# Editing a minibinder against a bacterial hexapeptide repeat transferase

The target is a bacterial transferase hexapeptide repeat family protein.

Target sequence: MIIPFNGSTPLIADNAFVAPNATIIGKVSIAEDASVWFQCVLRGDVEDIIVRKGANVQDLAMVHADMGFKADIGEYVTVGHHATIHGCTIGSGSLIGINAVVLNGAKIGKNCIIGANALVPEGMEIPDNSLVVGAPAKVKRTLSDEQIAMVRMGTEHYIKNGARFKALFEAD

Starting binder sequence: GIDLNDYDAVLDFYKEALEEKDIDSMGEMHEKGIEYHIVYVDDPKKLEEANKLFAKAIKLFRKLLNQ

Modelled complex:
């Protein structure tokens, strides 16, 4: 469901996949090669919600933002199933683990992994190439180039899978 | 199934999925690889072994993308 709100209509790139049962409201932009999966809620009624090129927002994820804290999901970011992205900046190539929570003002660097079920507190700044786990989140170690490339391989798989699912629903 | 606590068996499944070029097995491989070989491994030797496998996987994946 794609819903205009207060004069703002979601902007969705022609080749992006948005699942039919995702709810996309207001000030939301979804760039090329991006995908938003089943039963996601992207609610841009307060601040901008930005899903950049090649990012994937997996099933049941919720993206919202409070005043002053736009949600910026960087290029080739993976937002794991059931994650909560709330008013934060996520650097390119990063992975947000299943059921993780990232709160207002958090700044996640490039090529990070946020572990499953982690809680990134408000305003936490995470350096590039970090593995982060726990609630509250702590930086555990620096990732190797190979580990970062494995995350990117999964992102590229989601770009292909987004195109497959888009074609499936357009064949109706 | 695979014993998820058997690191060598998980690596062998990973290699087999890459060799079969199975796109759905590659997705499963990615999820298992990150959880079991990156996030929850503290042993430097196991991390180094996984990195060597990752380098091979990345090369194969790039070949598949260019086909």
């Amino acid at each position: 469901m794609i819903i205009p709100f207060n004069g703002s209509t979601p902007l969705i790139a022609d080749n992006a996949f948005v699942a039919p049962n995702a709810t996309i409201i207001g000030k939301v932009s979804i760039a090329e090669d991006a995908s938003v999966w089943f039963q996601c809620v992207l609610r841009g009624d307060v601040e901008d919600i930005i899903v950049r090129k090649g990012a994937n927002v997996q099933d049941l994820a919720m993206v919202h933002a409070d005043m002053g804290f736009k949600a910026d999901i960087g290029e080739y970011v993976t937002v794991g199933h059931h994650a909560t992205i709330h008013g934060c900046t996520i650097g390119s190539g990063s992975l947000i683990g299943i059921n993780a929570v990232v709160l207002n003002g958090a700044k996640i660097g490039k090529n990070c992994i946020i572990g499953a079920n982690a809680l990134v507190p408000e305003g936490m700044e995470i350096p590039d190439n970090s593995l982060v786990v726990g609630a509250p989140a702590k930086v555990k170690r620096t990732l190797s180039d190979e580990q970062i490339a494995m995350v990117r391989m999964g992102t590229e798989h989601y770009i292909k899978n987004g195109a497959r699912f888009k074609a499936l629903f357009e064949a109706d | 199934g695979i014993d998820l606590n058997d690191y060598d068996a998980v690596l062998d499944f990973y290699k087999e999925a890459l060799e079969e070029k199975d796109i759905d097995s590659m997705g499963e491989m990615h999820e298992k690889g990150i959880e079991y070989h990156i996030v929850y491994v503290d042993d430097p030797k196991k991390l180094e072994e996984a990195n060597k496998l990752f380098a091979k996987a990345i090369k194969l994946f790039r070949k598949l993308l260019n086909q």

All structures and outcomes here are computed predictions, and none has been checked by experiment.

## 1. Leu47 to Glu

Changing Leu47 to Glu, in the binder's third helix, is predicted to be very helpful. Leucine rests against target Arg141, whereas glutamate only grazes target Gln147. Elsewhere, binder Ile38 gains target Met150 and binder Leu65 gains target His157, while contacts with target Val151 and Gln147 are lost. Glutamate's own contacts do not explain the improvement. This mutant becomes the working design.

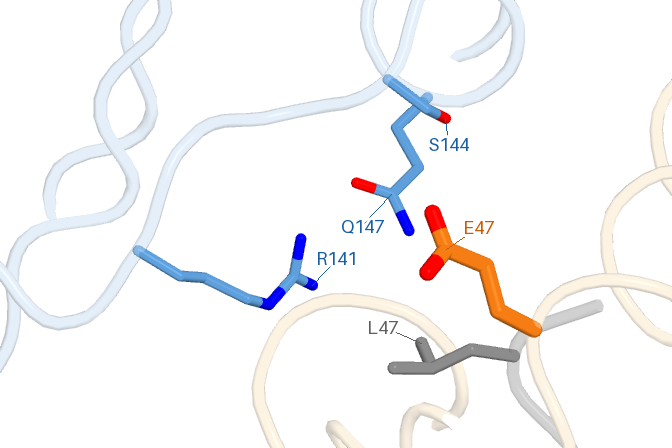
Binder Leu47 to Glu near target Arg141, Ser144 and Gln147, with the old side chain gray, the new one orange and target residues blue. Throughout, dashed lines are the polar contacts of just the one model drawn; a bond that most other predictions lack is treated as absent in the text.

## 2. Phe61 to Thr and Leu65 to Trp

With Phe61 to Thr and Leu65 to Trp, both in the third helix, the modelled interaction gets much weaker. The small threonine keeps target Met153 but loses His157. Tryptophan covers the same target residues as leucine: Met153, Glu156, His157 and Lys160. Binder Ile38 also leaves target Met150. Either edit could be responsible, and neither is kept.

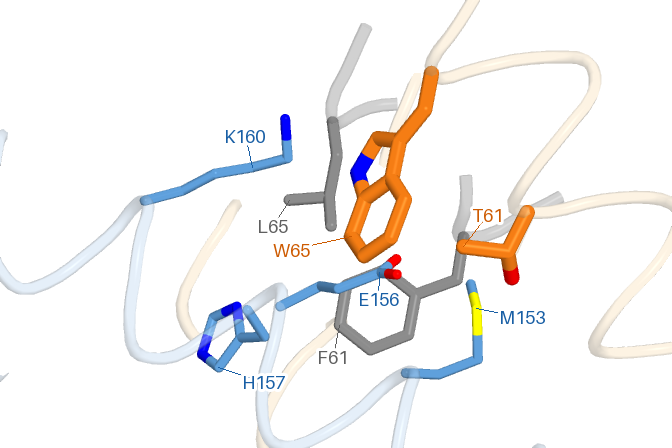
Binder Phe61 to Thr and Leu65 to Trp beside target Met153, Glu156, His157 and Lys160.

## 3. Asn51 to Asp and Leu65 to Met

Pairing Asn51 to Asp with Leu65 to Met is predicted to be very harmful. The mutant has no reliable placement on the target. Binder Asn51 lies against target Glu146, so aspartate might be repelled, but this pair cannot isolate that effect.

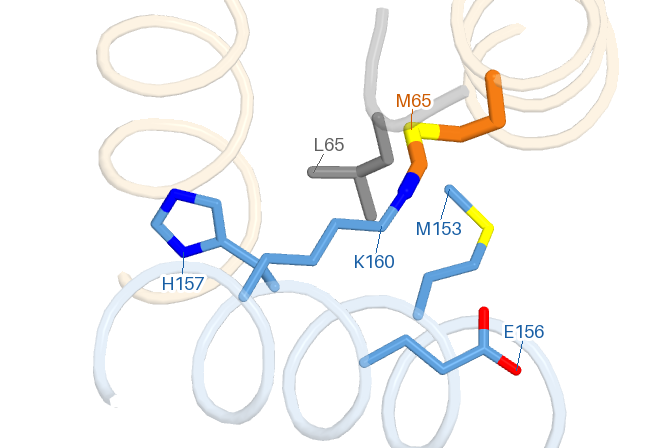
Binder Leu65 to Met with target Met153, Glu156, His157 and Lys160.

## 4. Glu47 to Gln

Glu47 to Gln makes the modelled interaction far weaker, leaving no dependable bound arrangement. The edit removes a charge while preserving size. Charge may therefore matter in this working design, although the binder glutamate's faint contact with target Gln147 does not show why.

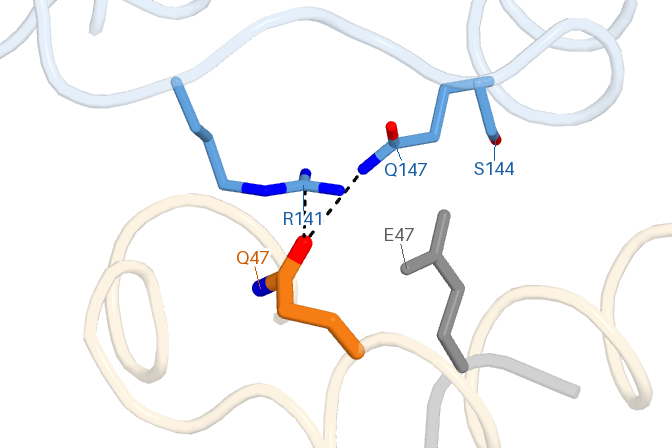
Binder Glu47 to Gln near target Arg141, Ser144 and Gln147.

## 5. Leu65 to Met

On its own, Leu65 to Met is predicted to be very harmful. Methionine touches target Lys160 and makes a backbone hydrogen bond there, but gives up Met153, Glu156 and His157. Binder Ile38 and Arg62 also lose their packing on target Met150 and Met153, respectively. Branched leucine may fit this surface better, and this edit alone could account for mutant 3.

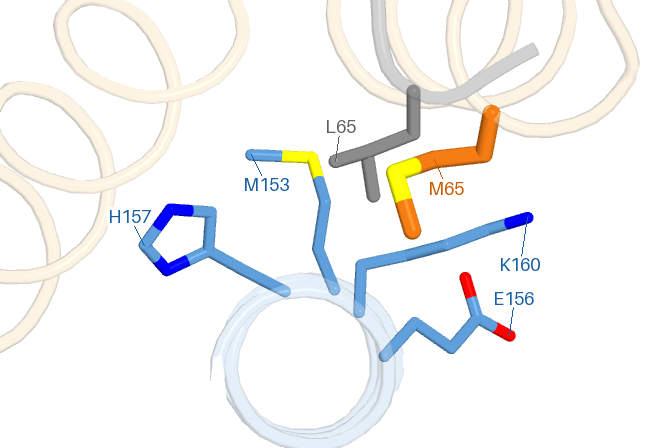
Binder Leu65 to Met beside target Met153, Glu156, His157 and Lys160.

## 6. Phe61 to Leu

The modelled interaction weakens sharply with Phe61 to Leu, and the binder's position becomes uncertain. Phenylalanine spans target Met153 and His157. Leucine is also hydrophobic, which suggests that the ring's reach and flat shape matter.

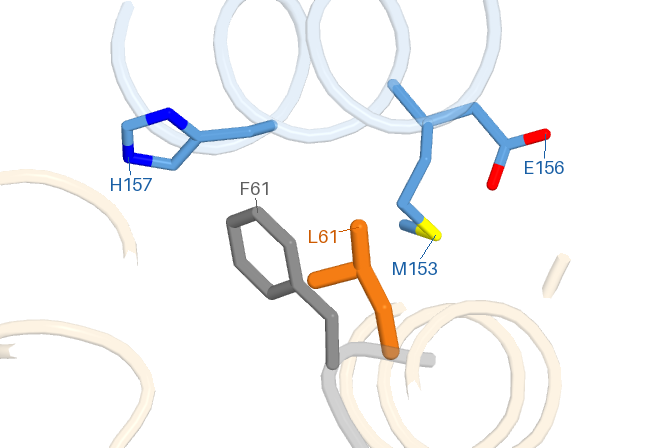
Binder Phe61 to Leu, overlaid on the earlier design's pose, with target Met153, Glu156 and His157.

## 7. Phe61 to Pro

Phe61 to Pro is predicted to do great harm, and no trustworthy complex emerges. Proline removes the ring that meets target Met153 and His157. Lacking a backbone amide hydrogen, it may also distort the binder's third helix.

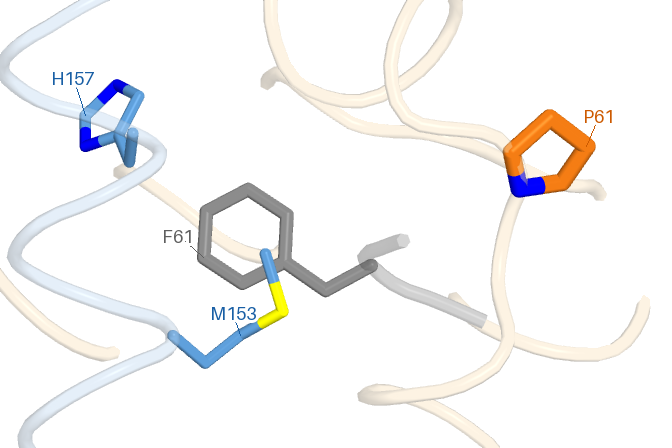
Binder Phe61 to Pro, superimposed on the earlier design's pose, with target Met153 and His157.

## 8. Val39 to Asp

With Val39 to Asp, in the binder's second helix, the modelled interaction gets much weaker. Valine lightly touches target Ile113, Leu131, Val133 and Lys140, and aspartate also brushes Gly115 and Ala116. It forms no salt bridge, so its charge probably sits poorly in this mostly nonpolar patch. Binder Ile38 loses target Met150 too.

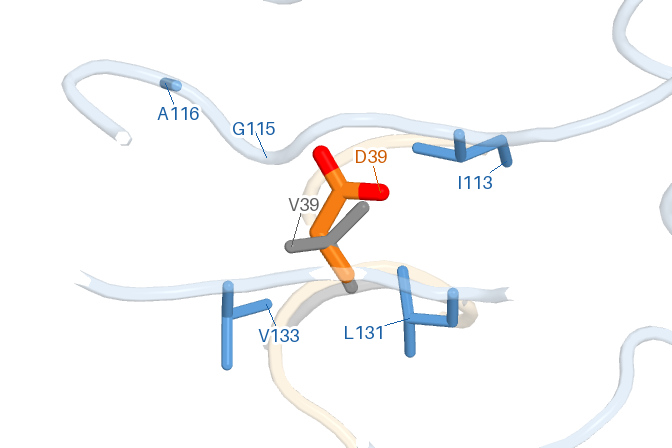
Binder Val39 to Asp near target Ile113, Gly115, Ala116, Leu131 and Val133.

## 9. Gly27 to Tyr

Gly27 to Tyr, also in the second helix, is predicted to be very harmful. The binder's glycine just reaches target His157, while the mutant cannot be placed with confidence. There may be no room for a large ring here.

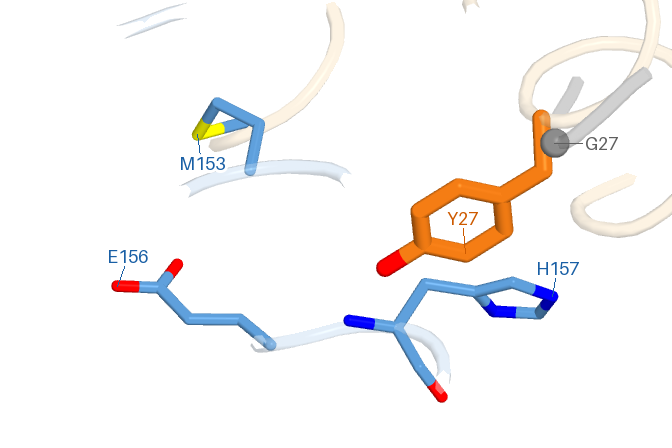
Binder Gly27 to Tyr near target Met153, Glu156 and His157.

## 10. Gly33 to Leu and Glu47 to Gln

Together, Gly33 to Leu and Glu47 to Gln make the modelled interaction stronger. In the second helix, leucine settles against target Met150, which glycine hardly reaches. Glutamine now lies against target Arg141. Because Gln47 alone fares badly in mutant 4, Leu33 appears to make the difference, perhaps by adding hydrophobic contact and steadying the helix. Both edits enter the working design.

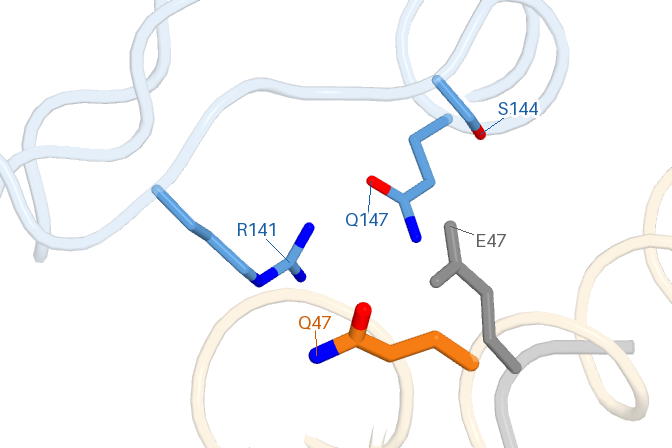
Binder Glu47 to Gln with target Arg141, Ser144 and Gln147.

## 11. Phe61 to Tyr

Phe61 to Tyr is predicted to be harmful. The binder's ring still meets target Met153 and His157, so the contacts offer no explanation. The added hydroxyl may be costly to bury without a partner.

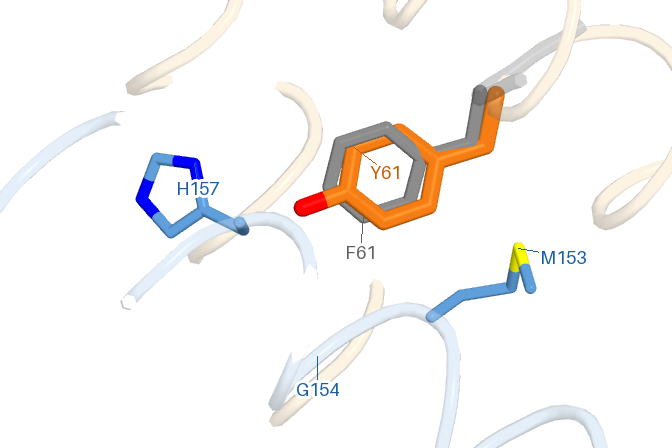
Binder Phe61 to Tyr beside target Met153, Gly154 and His157.

## 12. Ile34 to Val and Leu65 to Lys

Combining Ile34 to Val with Leu65 to Lys greatly weakens the modelled interaction. The shorter valine only skims target Met150, and binder His30 and Ile38 lose that methionine too. Lysine forms a salt bridge with target Glu156 but abandons Met153 and Lys160. The lost packing probably outweighs the new charge pair, though neither edit can be singled out.

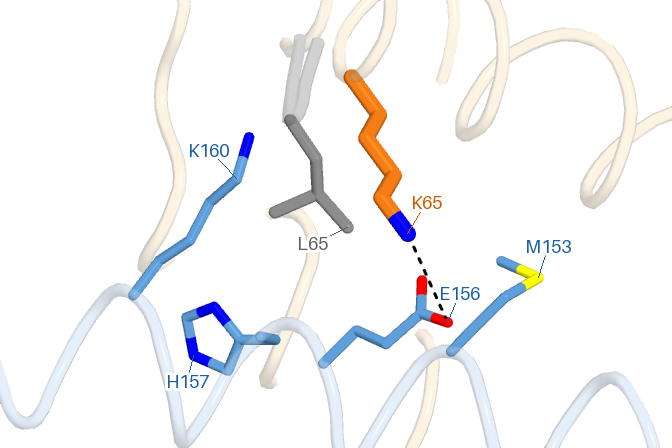
Binder Leu65 to Lys with target Met153, Glu156, His157 and Lys160.

## 13. Phe54 to Tyr

Phe54 to Tyr, in the third helix, is predicted to be harmless. Both rings lie against target Glu146, Gln147 and Met150, a partly polar setting that may accommodate the hydroxyl. Binder Asn51 loses its hydrogen bond to target Ser144. With no clear gain, the working design keeps Phe54.

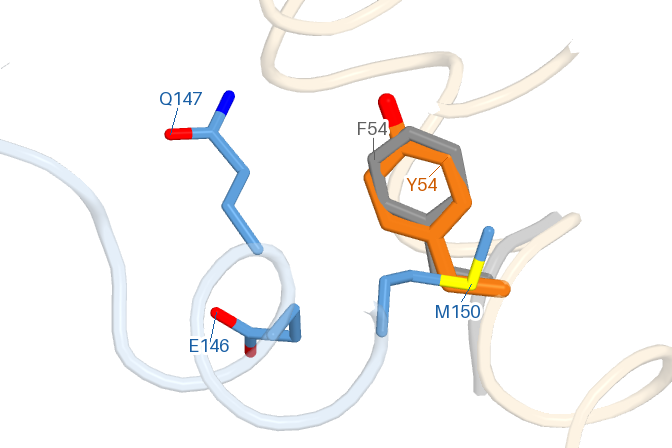
Binder Phe54 to Tyr beside target Glu146, Gln147 and Met150.

## 14. Ile38 to Phe

The modelled interaction gets far weaker with Ile38 to Phe, in the second helix. Phenylalanine retains the backbone hydrogen bond to target Arg141 and the packing on Gln147 and Met150, and adds Ile113. These contacts do not explain the drop, although the bulkier ring may strain the fit.

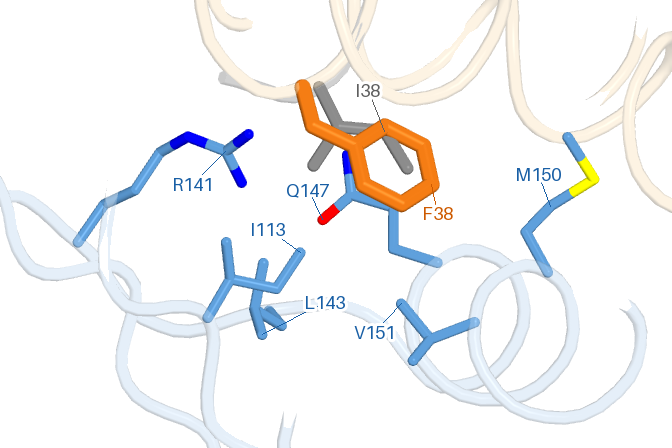
Binder Ile38 to Phe among target Ile113, Arg141, Leu143, Gln147, Met150 and Val151.

## 15. His30 to Asn and Leu65 to Lys

His30 to Asn with Leu65 to Lys is predicted to be very harmful. Asparagine hydrogen-bonds to the target backbone at Met150 and Gly154 but loses histidine's packing on Met150 and Met153. Lysine pairs with target Glu156 yet approaches the like-charged Arg152. Binder Leu33 and Ile34 also leave target Met150. The new polar contacts seem a poor trade, whichever edit is responsible.

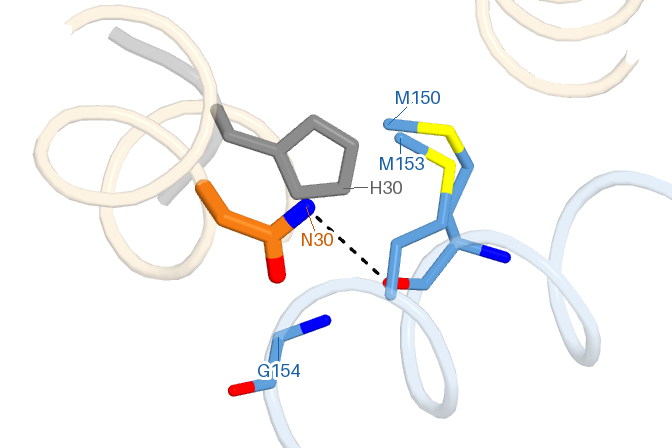
Binder His30 to Asn near target Met150, Met153 and Gly154.

## 16. Ile38 to Gln

Ile38 to Gln weakens the modelled interaction. Glutamine keeps the backbone hydrogen bond to target Arg141, adds a bond to the backbone of Gln147 and touches Ile113, but loses Met150. Taken with mutant 14, this suggests the site prefers a compact hydrophobic side chain.

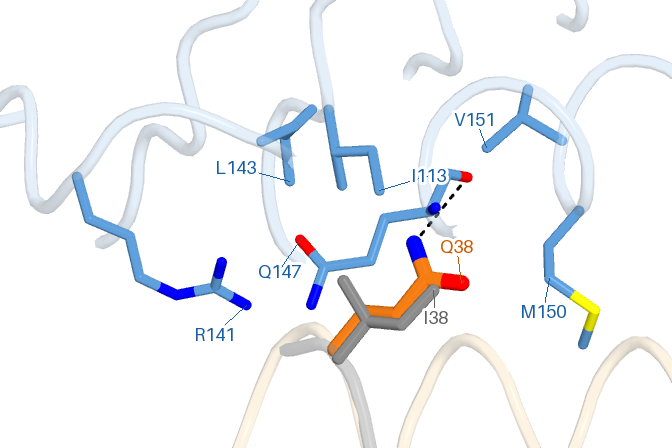
Binder Ile38 to Gln among target Ile113, Arg141, Leu143, Gln147, Met150 and Val151.

## 17. Glu31 to Leu and Val39 to Asn

The second-helix edits Glu31 to Leu and Val39 to Asn are together predicted to be very harmful, yielding no credible placement. In the working design, Glu31 grazes target Tyr158 and Val39 rests on target Leu131. A polar residue at 39 may again be unwelcome, but Leu31 could also contribute.

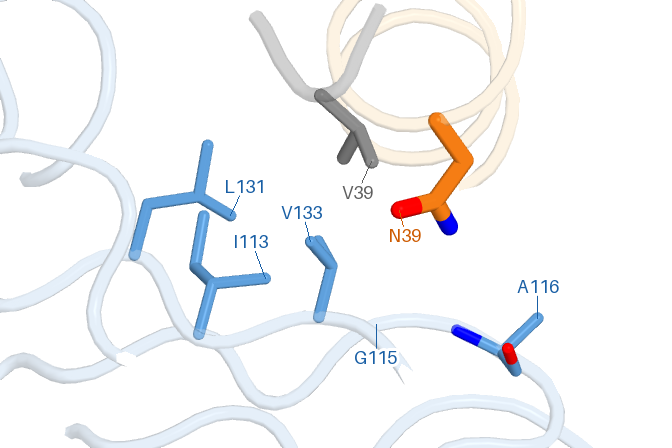
Binder Val39 to Asn near target Ile113, Gly115, Ala116, Leu131 and Val133.

## 18. Glu31 to Val and Leu33 to Arg

With Glu31 to Val and Leu33 to Arg, the modelled interaction gets much weaker. Valine loses the faint contact with target Tyr158 and finds no stable replacement. Arginine still lies against target Met150 but brings a charge to that nonpolar side chain. Their effects cannot be separated, and the working design stays unchanged.

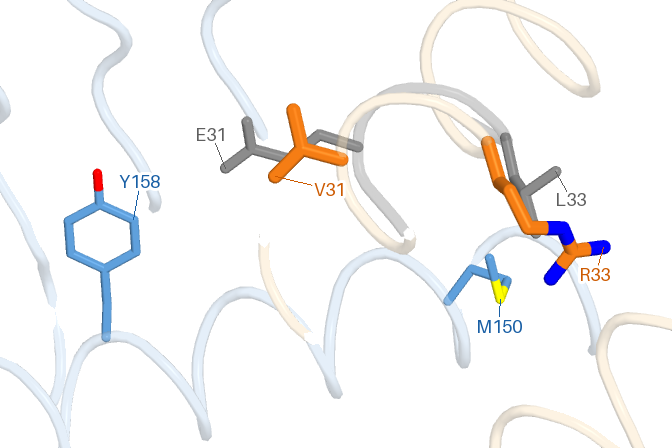
Binder Glu31 to Val and Leu33 to Arg with target Met150 and Tyr158.

## What the target wants from a binder

The best design is mutant 10, which differs from the start by Gly33 to Leu and Leu47 to Gln. Its modelled interaction is far stronger, and its interface is predicted with confidence.

Final binder sequence: GIDLNDYDAVLDFYKEALEEKDIDSMGEMHEKLIEYHIVYVDDPKKQEEANKLFAKAIKLFRKLLNQ

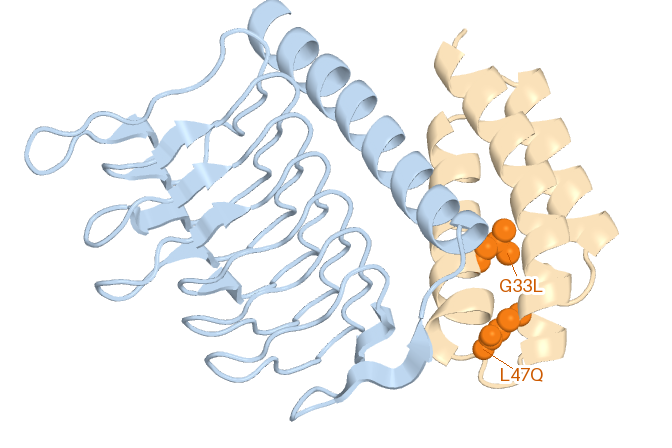
The whole final complex, with the target pale blue, the binder pale orange and side chains that differ from the start as orange spheres.

The predictions favor close, largely hydrophobic packing around target Met150, supplied by binder His30, Leu33, Ile34, Ile38, Phe54 and Ile58. Position 38 does best with isoleucine, while 54 accepts either phenylalanine or tyrosine. Further along the target helix, the preferred binder residues are Phe61, against target Met153 and His157, and Leu65, against target Met153, Glu156 and Lys160. Nonpolar valine suits binder position 39, beside target Leu131, and Gln47 is favored only alongside Leu33.

Salt bridges join binder Asp24, Asp42 and Arg62 to target Arg164, Lys140 and Glu156, respectively, though no edit tests their importance.

The predictions argue against a large ring at binder position 27 or 38, a charged or polar residue at 39, and the replacements tried at 61 and 65. Mutants that trade packing on the target's methionines for new hydrogen bonds or salt bridges are consistently predicted to bind more weakly.